# Recognition of Cgi121 by a designed nanobody

Cgi121 is a subunit of KEOPS, a complex involved in tRNA modification. The target here was the protein from an unclassified member of the Euryarchaeota, possibly a single domain of it.

Target sequence: MEDQAAVKSHHIKAWRISIRKGEARRVMSEVVAKAAEDGAQVLVLRSDMVFGLDHLRAAYCHARDAIEGGRGASNSISMETLLYASGERQLGAAIKKMTVDDSTQEMVVAWLGESGLEPALGWTALSDSDPGPDVESLKKFGISEQELRTVAPGREAELILEKVAAVDVLKK

Starting nanobody: EVQLVESGGGQVETGGSLRLSCQASGSVSEIFEMAWFRQRPGKEREFVATIALEFGIPTYGSSVKGRFTISRDNAKSTVYLQMNSLKPEDTAVYYCYAKTDYSESWGQGTQVTVSS

The predicted pose of the binder on its target:
């Protein structure tokens, strides 16, 4: 049974998309409309708030478990995944932190669970071999300088996974 | 504080269609999710459909997927439930639901009755 949970989390596919300033909300709306049309679940996030596929996988697994256990803050897997991905206690804060705005010039589209979404030309798939997160983005996410000092260089993404896991304690 | 008003319930034949509406008022800018639940005779309230207002992506209960469609009108803070191919098992009181970080709000419910 651990393998089935891990297998489900390995189905997360995500892409980076370059966006002209002022267009991010329109592009997000188009992606969401396509996903709804196809019966799929997606998440659209600011690129600088996504710290690798493991970030998204962990958020999805926690969200799925919360919903299946009747503990979800939301009835939507997309919104619950957003909450965990943000490391925030409340969905209002999670939305503000993680979603695109008029200044966004790069976003991530994540396919949650089984999906038929076909990436458009120019979308760049996220890979497990991608370089680690930059420190500026980690600080913007809410990782303190004190926390950064607790991990070896190159291991900063582990702090993100800790924030994701901590949402279970914060939700209430 | 959020108030919810449902409408559109009624009686319909098996195979027929109905469209429910739910208009939210009050602190509507704080709502991140609106949903429909139902309570069938002798059963506990069960999830029907939800729409996350930031993303607009619907999620459906397995018994209604493919037959029901949830949608919204952002300008009016209104969500709809289009119910097609109705069956007697769909007979229930349907409740609108809205969630903020601080509260859950329920409508008064609207009766849907599907006759054979």

The site combined helical residues (including Met28, Val32, Met79, Leu82, Leu91, Gly92 and Ile95) with a strand carrying Gln41, a loop from Ala73 to Ser76, and the loop residues Gln90 and Thr99. Numbering runs sequentially along each chain and follows no antibody scheme.

All structures and effects described here were predicted by computation, and none was measured in the laboratory. Each mutant carried one substitution in the nanobody and was compared with the parent sequence, meaning the best design up to that point.

## F55W

Phe55 in CDR2 lay against a largely hydrophobic patch formed by the target's Met28, Val32, Leu43, Val44, Met79, Leu82 and Thr99. Replacing it with tryptophan left predicted affinity about the same, and the parent sequence was retained. The indole reached Ser78 but gave up Val44 and Thr99, so the larger ring apparently just traded contacts.

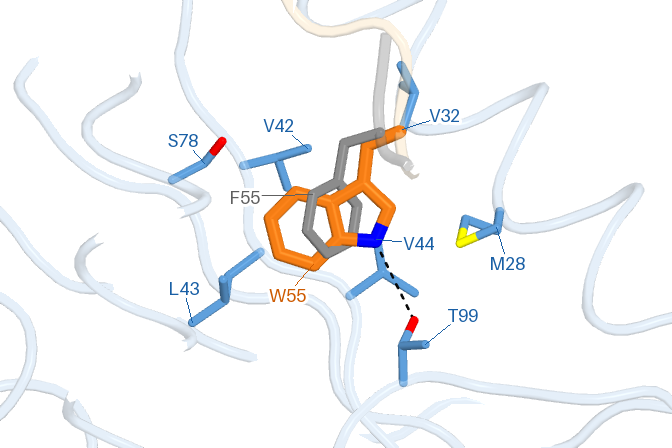
F55W near target Met28, Val32, Leu43 and Ser78, with the old side chain in gray, the new one in orange and target residues in blue. Each close-up shows one of several predicted models, with close polar atoms joined by dashes; only those that persist from model to model count as bonds in the text.

## D101L

Asp101 in CDR3 touched the target's Gln90 and Leu91 and hydrogen-bonded to the backbone of Leu91 and Gly92. Leucine in its place was computed to be strongly unfavorable and was discarded. The mutant could not be placed reliably on the target. Leucine resembles aspartate in shape but cannot accept hydrogen bonds, so it probably left the backbone groups without a partner.

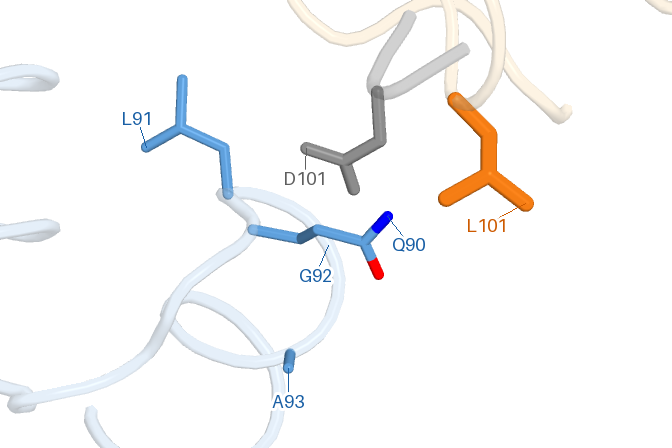
D101L laid onto the parent's pose, beside target Gln90, Leu91, Gly92 and Ala93.

## D101I

Isoleucine was next substituted for the same aspartate, with its bonds to the Leu91 and Gly92 backbone. Predicted affinity fell steeply, and the parent sequence stood. Again no dependable binding geometry emerged, suggesting that a hydrocarbon, however branched, could not stand in for the carboxylate.

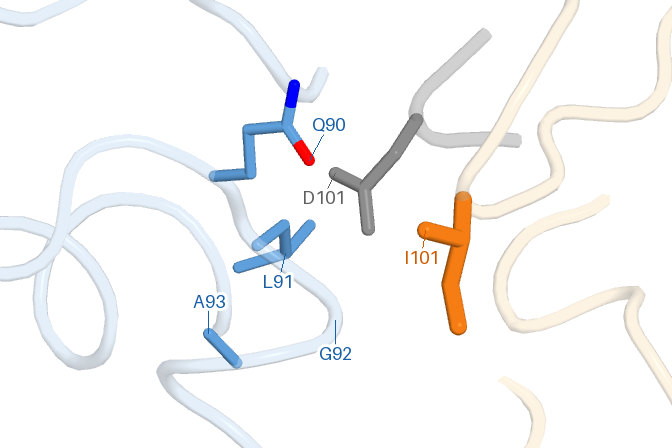
D101I near target Gln90, Leu91, Gly92 and Ala93.

## Y102D

Tyr102 in CDR3 rested against the target's Gln90. An aspartate here had little effect on predicted affinity and was not adopted. The shorter side chain only grazed Gln90, which implied that the ring's contact had been worth little.

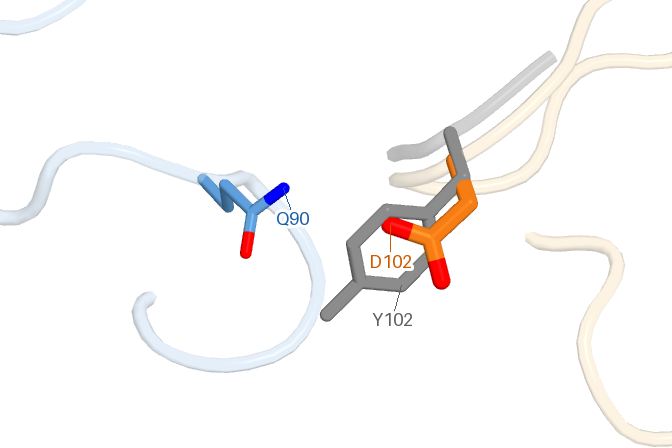
Y102D beside target Gln90.

## Y102S

Serine also replaced the tyrosine next to Gln90. This substitution was computed to be roughly neutral, leaving the parent sequence in place. Ser102 made no persistent contact with the target, further evidence that the interface did not depend on this side chain.

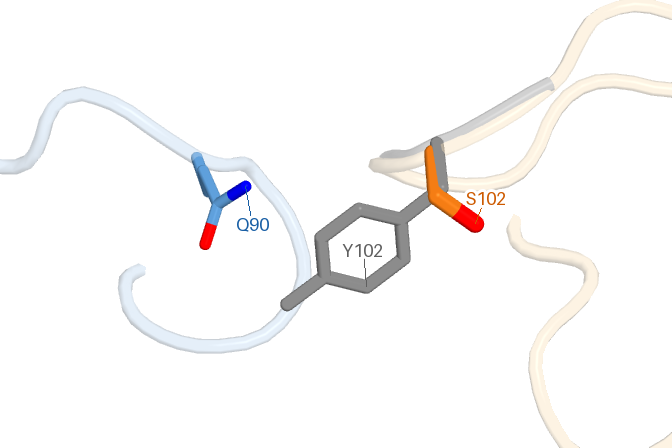
Y102S and target Gln90.

## E54R

Glu54 in CDR2 lay against the target's Ile95. Reversing its charge with arginine was expected to reduce affinity greatly, and the mutant was dropped. Its position on the target was uncertain. The Ile95 contact alone did not explain so large a loss, although the positive charge or the added length may have suited the surroundings poorly.

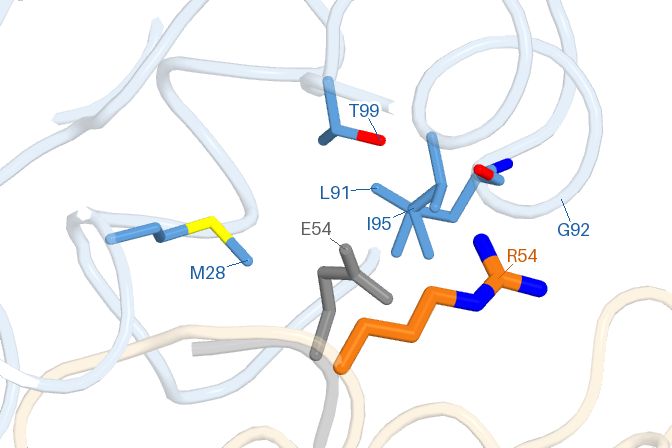
E54R laid onto the parent's pose, among target Met28, Leu91, Gly92, Ile95 and Thr99.

## Y97F

Tyr97, at the base of CDR3, only brushed the target's Asn75. Removing its hydroxyl made no appreciable difference to predicted affinity, so tyrosine stayed. Phenylalanine made the same marginal contact, and the hydroxyl appeared to contribute little.

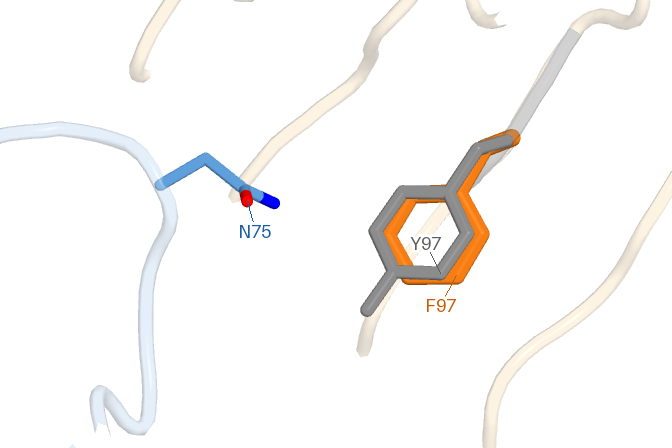
Y97F near target Asn75.

## T50H

Thr50 in CDR2 sat against Asn75 and Ser76 of the target loop. Histidine was computed to be unfavorable and was not kept. It still touched both residues, but the nanobody's Glu33 and Phe47 lost their packing against Asn75, and Pro58 lost its backbone hydrogen bond to target Gln41. The ring was probably too bulky for this space and displaced neighboring contacts.

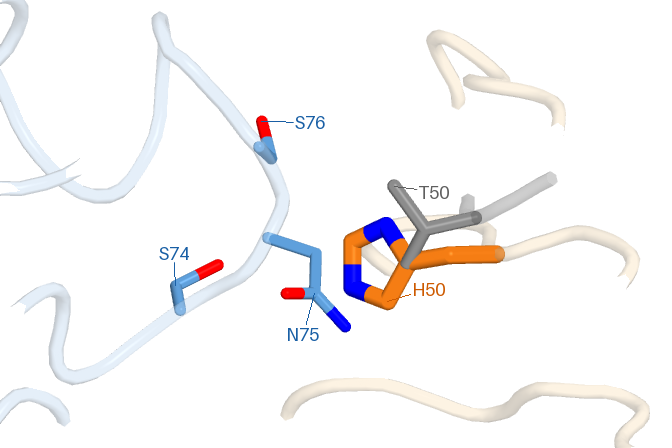
T50H against target Ser74, Asn75 and Ser76.

## E33N

Glu33 in CDR1 packed against the target's Ser74 and Asn75 and hydrogen-bonded to both, including the Asn75 backbone. With asparagine, predicted affinity dropped sharply, and the substitution was set aside. Modelling gave no trustworthy complex. Being shorter and uncharged, asparagine probably could not reproduce the carboxylate's bonds to the loop.

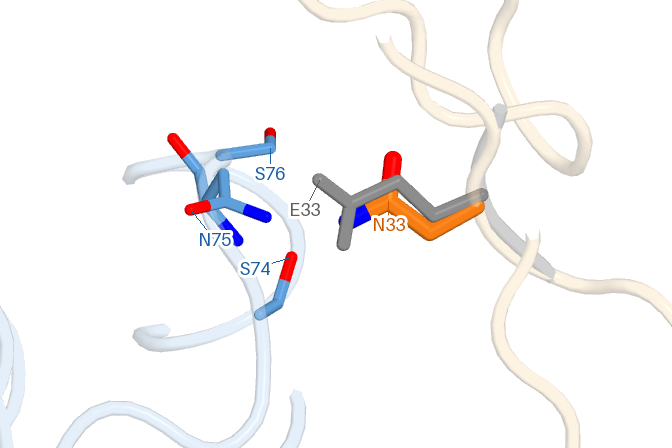
E33N laid onto the parent's pose, beside target Ser74, Asn75 and Ser76.

## P58E

Pro58 in CDR2 touched the target's Ala36, while its backbone hydrogen-bonded to Gln41. Glutamate was expected to reduce affinity severely, and the parent sequence was unchanged. No well-defined binding mode was found. A long, charged side chain may have been hard to accommodate where the backbone approached the target so closely.

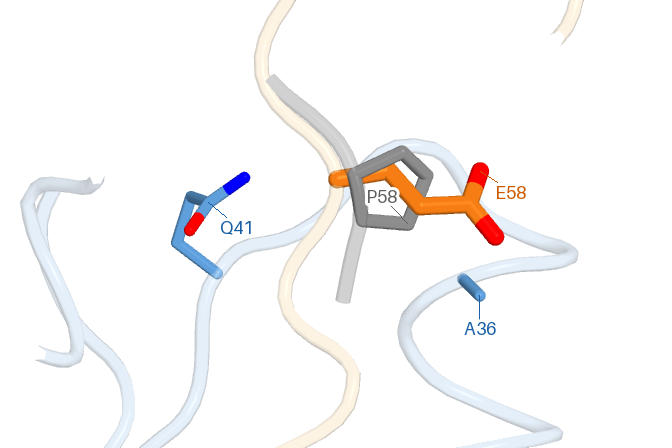
P58E laid onto the parent's pose, near target Ala36 and Gln41.

## P58G

Glycine then replaced the same proline, removing the ring that touched Ala36. The substitution was computed to be favorable, and this mutant became the parent sequence. Gly58 lost the Ala36 contact but kept the backbone bond to Gln41, and the nanobody's Glu54 gained a hydrogen bond to target Thr99. Since glutamate had also removed the proline ring, the likely advantage was glycine's lack of a side chain and its unusual backbone freedom, which may have let CDR2 settle more closely.

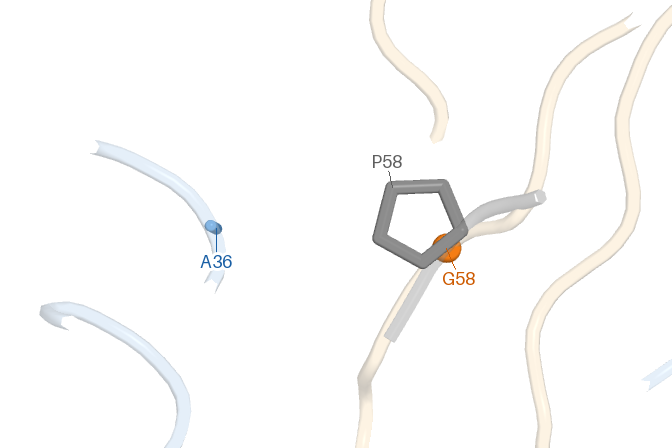
P58G beside target Ala36.

## D101G

In the P58G background, Asp101 still touched Gln90 and bonded to the backbone of Leu91 and Gly92. Changing it to glycine caused a large fall in predicted affinity, so aspartate was retained. Gly101 made only glancing contact with Gln90 and Gly92. Elsewhere, the nanobody's Phe32 reached target Ile95, and Glu54 lost its bond to Thr99.

Glycine could hardly have crowded the site, so the missing carboxylate was the simplest explanation common to the glycine, leucine and isoleucine mutants. Backbone NH groups at the start of a helix are often free to donate hydrogen bonds, and aspartate is well suited to capping them.

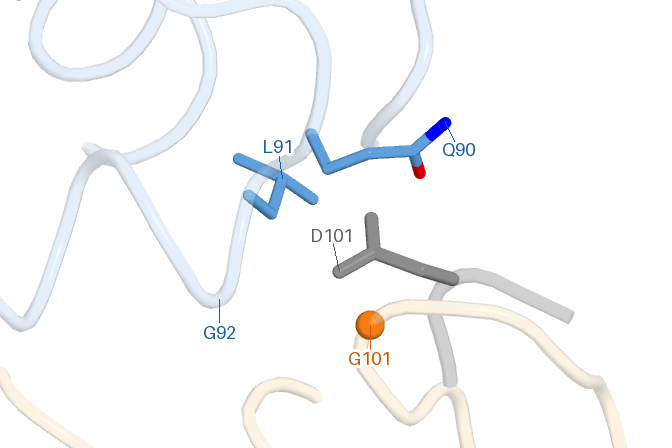
D101G near target Gln90, Leu91 and Gly92.

## F55M

Phe55, which in the current parent sequence contacted the target's Met28, Leu43, Val44, Met79, Leu82 and Thr99, was changed to methionine. Predicted affinity rose, and the substitution was carried forward with P58G. Met55 touched Met28, Leu43 and Met79, while Phe32 gained contact with target Ile95 and Glu54 lost its bond to Thr99.

The narrower set of contacts did not itself explain the gain. A flexible hydrophobic chain may have fitted the patch with less strain than the rigid rings of phenylalanine or tryptophan.

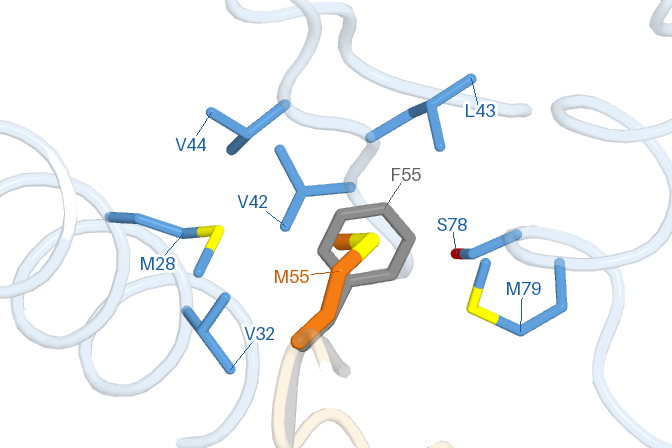
F55M among target Met28, Val32, Leu43 and Met79.

## F32L

Phe32 in CDR1 now lay against the target's Leu91 and Ile95. Leucine was expected to enhance affinity, and it joined P58G and F55M in the parent sequence. Leu32 kept both contacts and added Gly92. The nanobody's Thr59 gained packing against Gln41, Met55 lost Leu43, and Lys99 exchanged its hydrogen bond to the Ala73 backbone for a packing contact. The smaller aliphatic side chain probably nestled closer to the helix, where Gly92 offered no side chain to obstruct it.

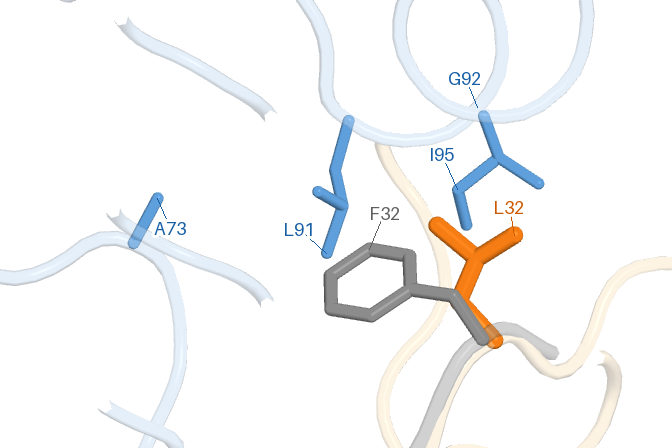
F32L near target Ala73, Leu91, Gly92 and Ile95.

## Y102D with F32L, F55M and P58G

In this parent sequence, Tyr102 both touched target Gln90 and hydrogen-bonded to it. Aspartate left predicted affinity essentially level and was not taken up. It made only faint contact with Gln90, and the packing of Thr59 on target Gln41 and of Lys99 on target Ala73 disappeared. Even with its hydrogen bond, the tyrosine seemed dispensable.

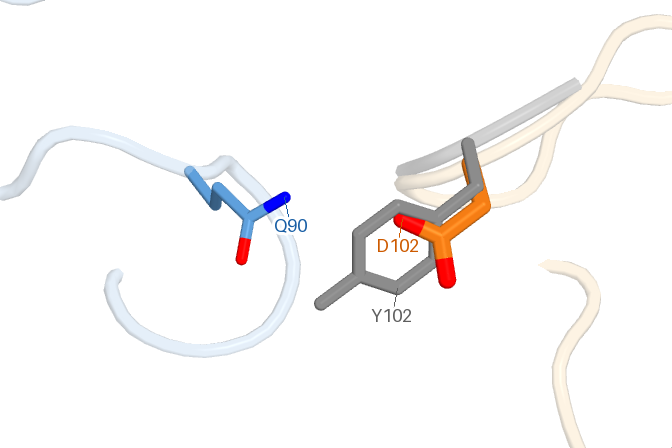
Y102D in the triple mutant, beside target Gln90.

## Y102W

Tryptophan was also substituted for the tyrosine bonded to Gln90. The change was computed to be neither clearly favorable nor unfavorable, and tyrosine remained. Trp102 lay against Gln90 without the hydrogen bond, while Leu32 lost contact with target Ile95. Tolerance of small, acidic and aromatic residues suggested a position at the rim of the interface.

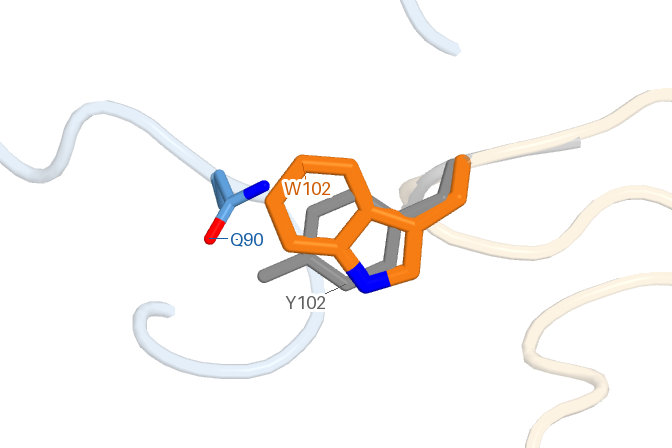
Y102W against target Gln90.

## The resulting design

The best design combined F32L, F55M and P58G. Its predicted affinity was far higher than that of the starting nanobody, and its interface was modelled with confidence.

Final sequence: EVQLVESGGGQVETGGSLRLSCQASGSVSEILEMAWFRQRPGKEREFVATIALEMGIGTYGSSVKGRFTISRDNAKSTVYLQMNSLKPEDTAVYYCYAKTDYSESWGQGTQVTVSS

In this complex, Met55 contacted the target's Met28, Met79, Leu82 and Thr99. Glu54 formed a salt bridge with target Arg25, a plausible reason why arginine had been so poorly tolerated there.

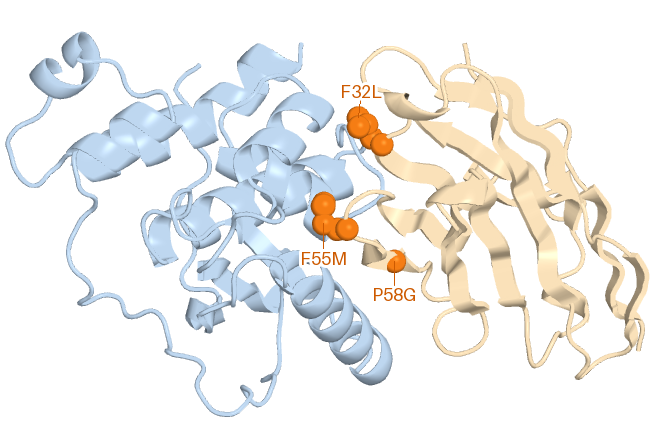
The whole final complex, with the target in pale blue, the nanobody in pale orange and the side chains that differ from the start as orange spheres.

## What Cgi121 asks of a binder

The predictions favored acidic residues at three nanobody positions: Asp101 against the target's Leu91 and Gly92 backbone, Glu33 against Ser74 and Asn75, and Glu54 near Arg25. Every replacement tried at these positions was computed to be strongly unfavorable.

On the hydrophobic surfaces, the models preferred nonaromatic side chains of moderate size, with methionine at 55 facing Met28 and Met79, and leucine at 32 facing Leu91, Gly92 and Ile95. Glycine was preferred at 58, where the backbone bonded to Gln41, and compact threonine at 50, beside Asn75 and Ser76. Position 102 was permissive, and the hydroxyl of Tyr97 mattered little.

The changes to avoid, on these predictions, were removal or reversal of the three negative charges, a bulky ring at 50, and a long acidic side chain at 58.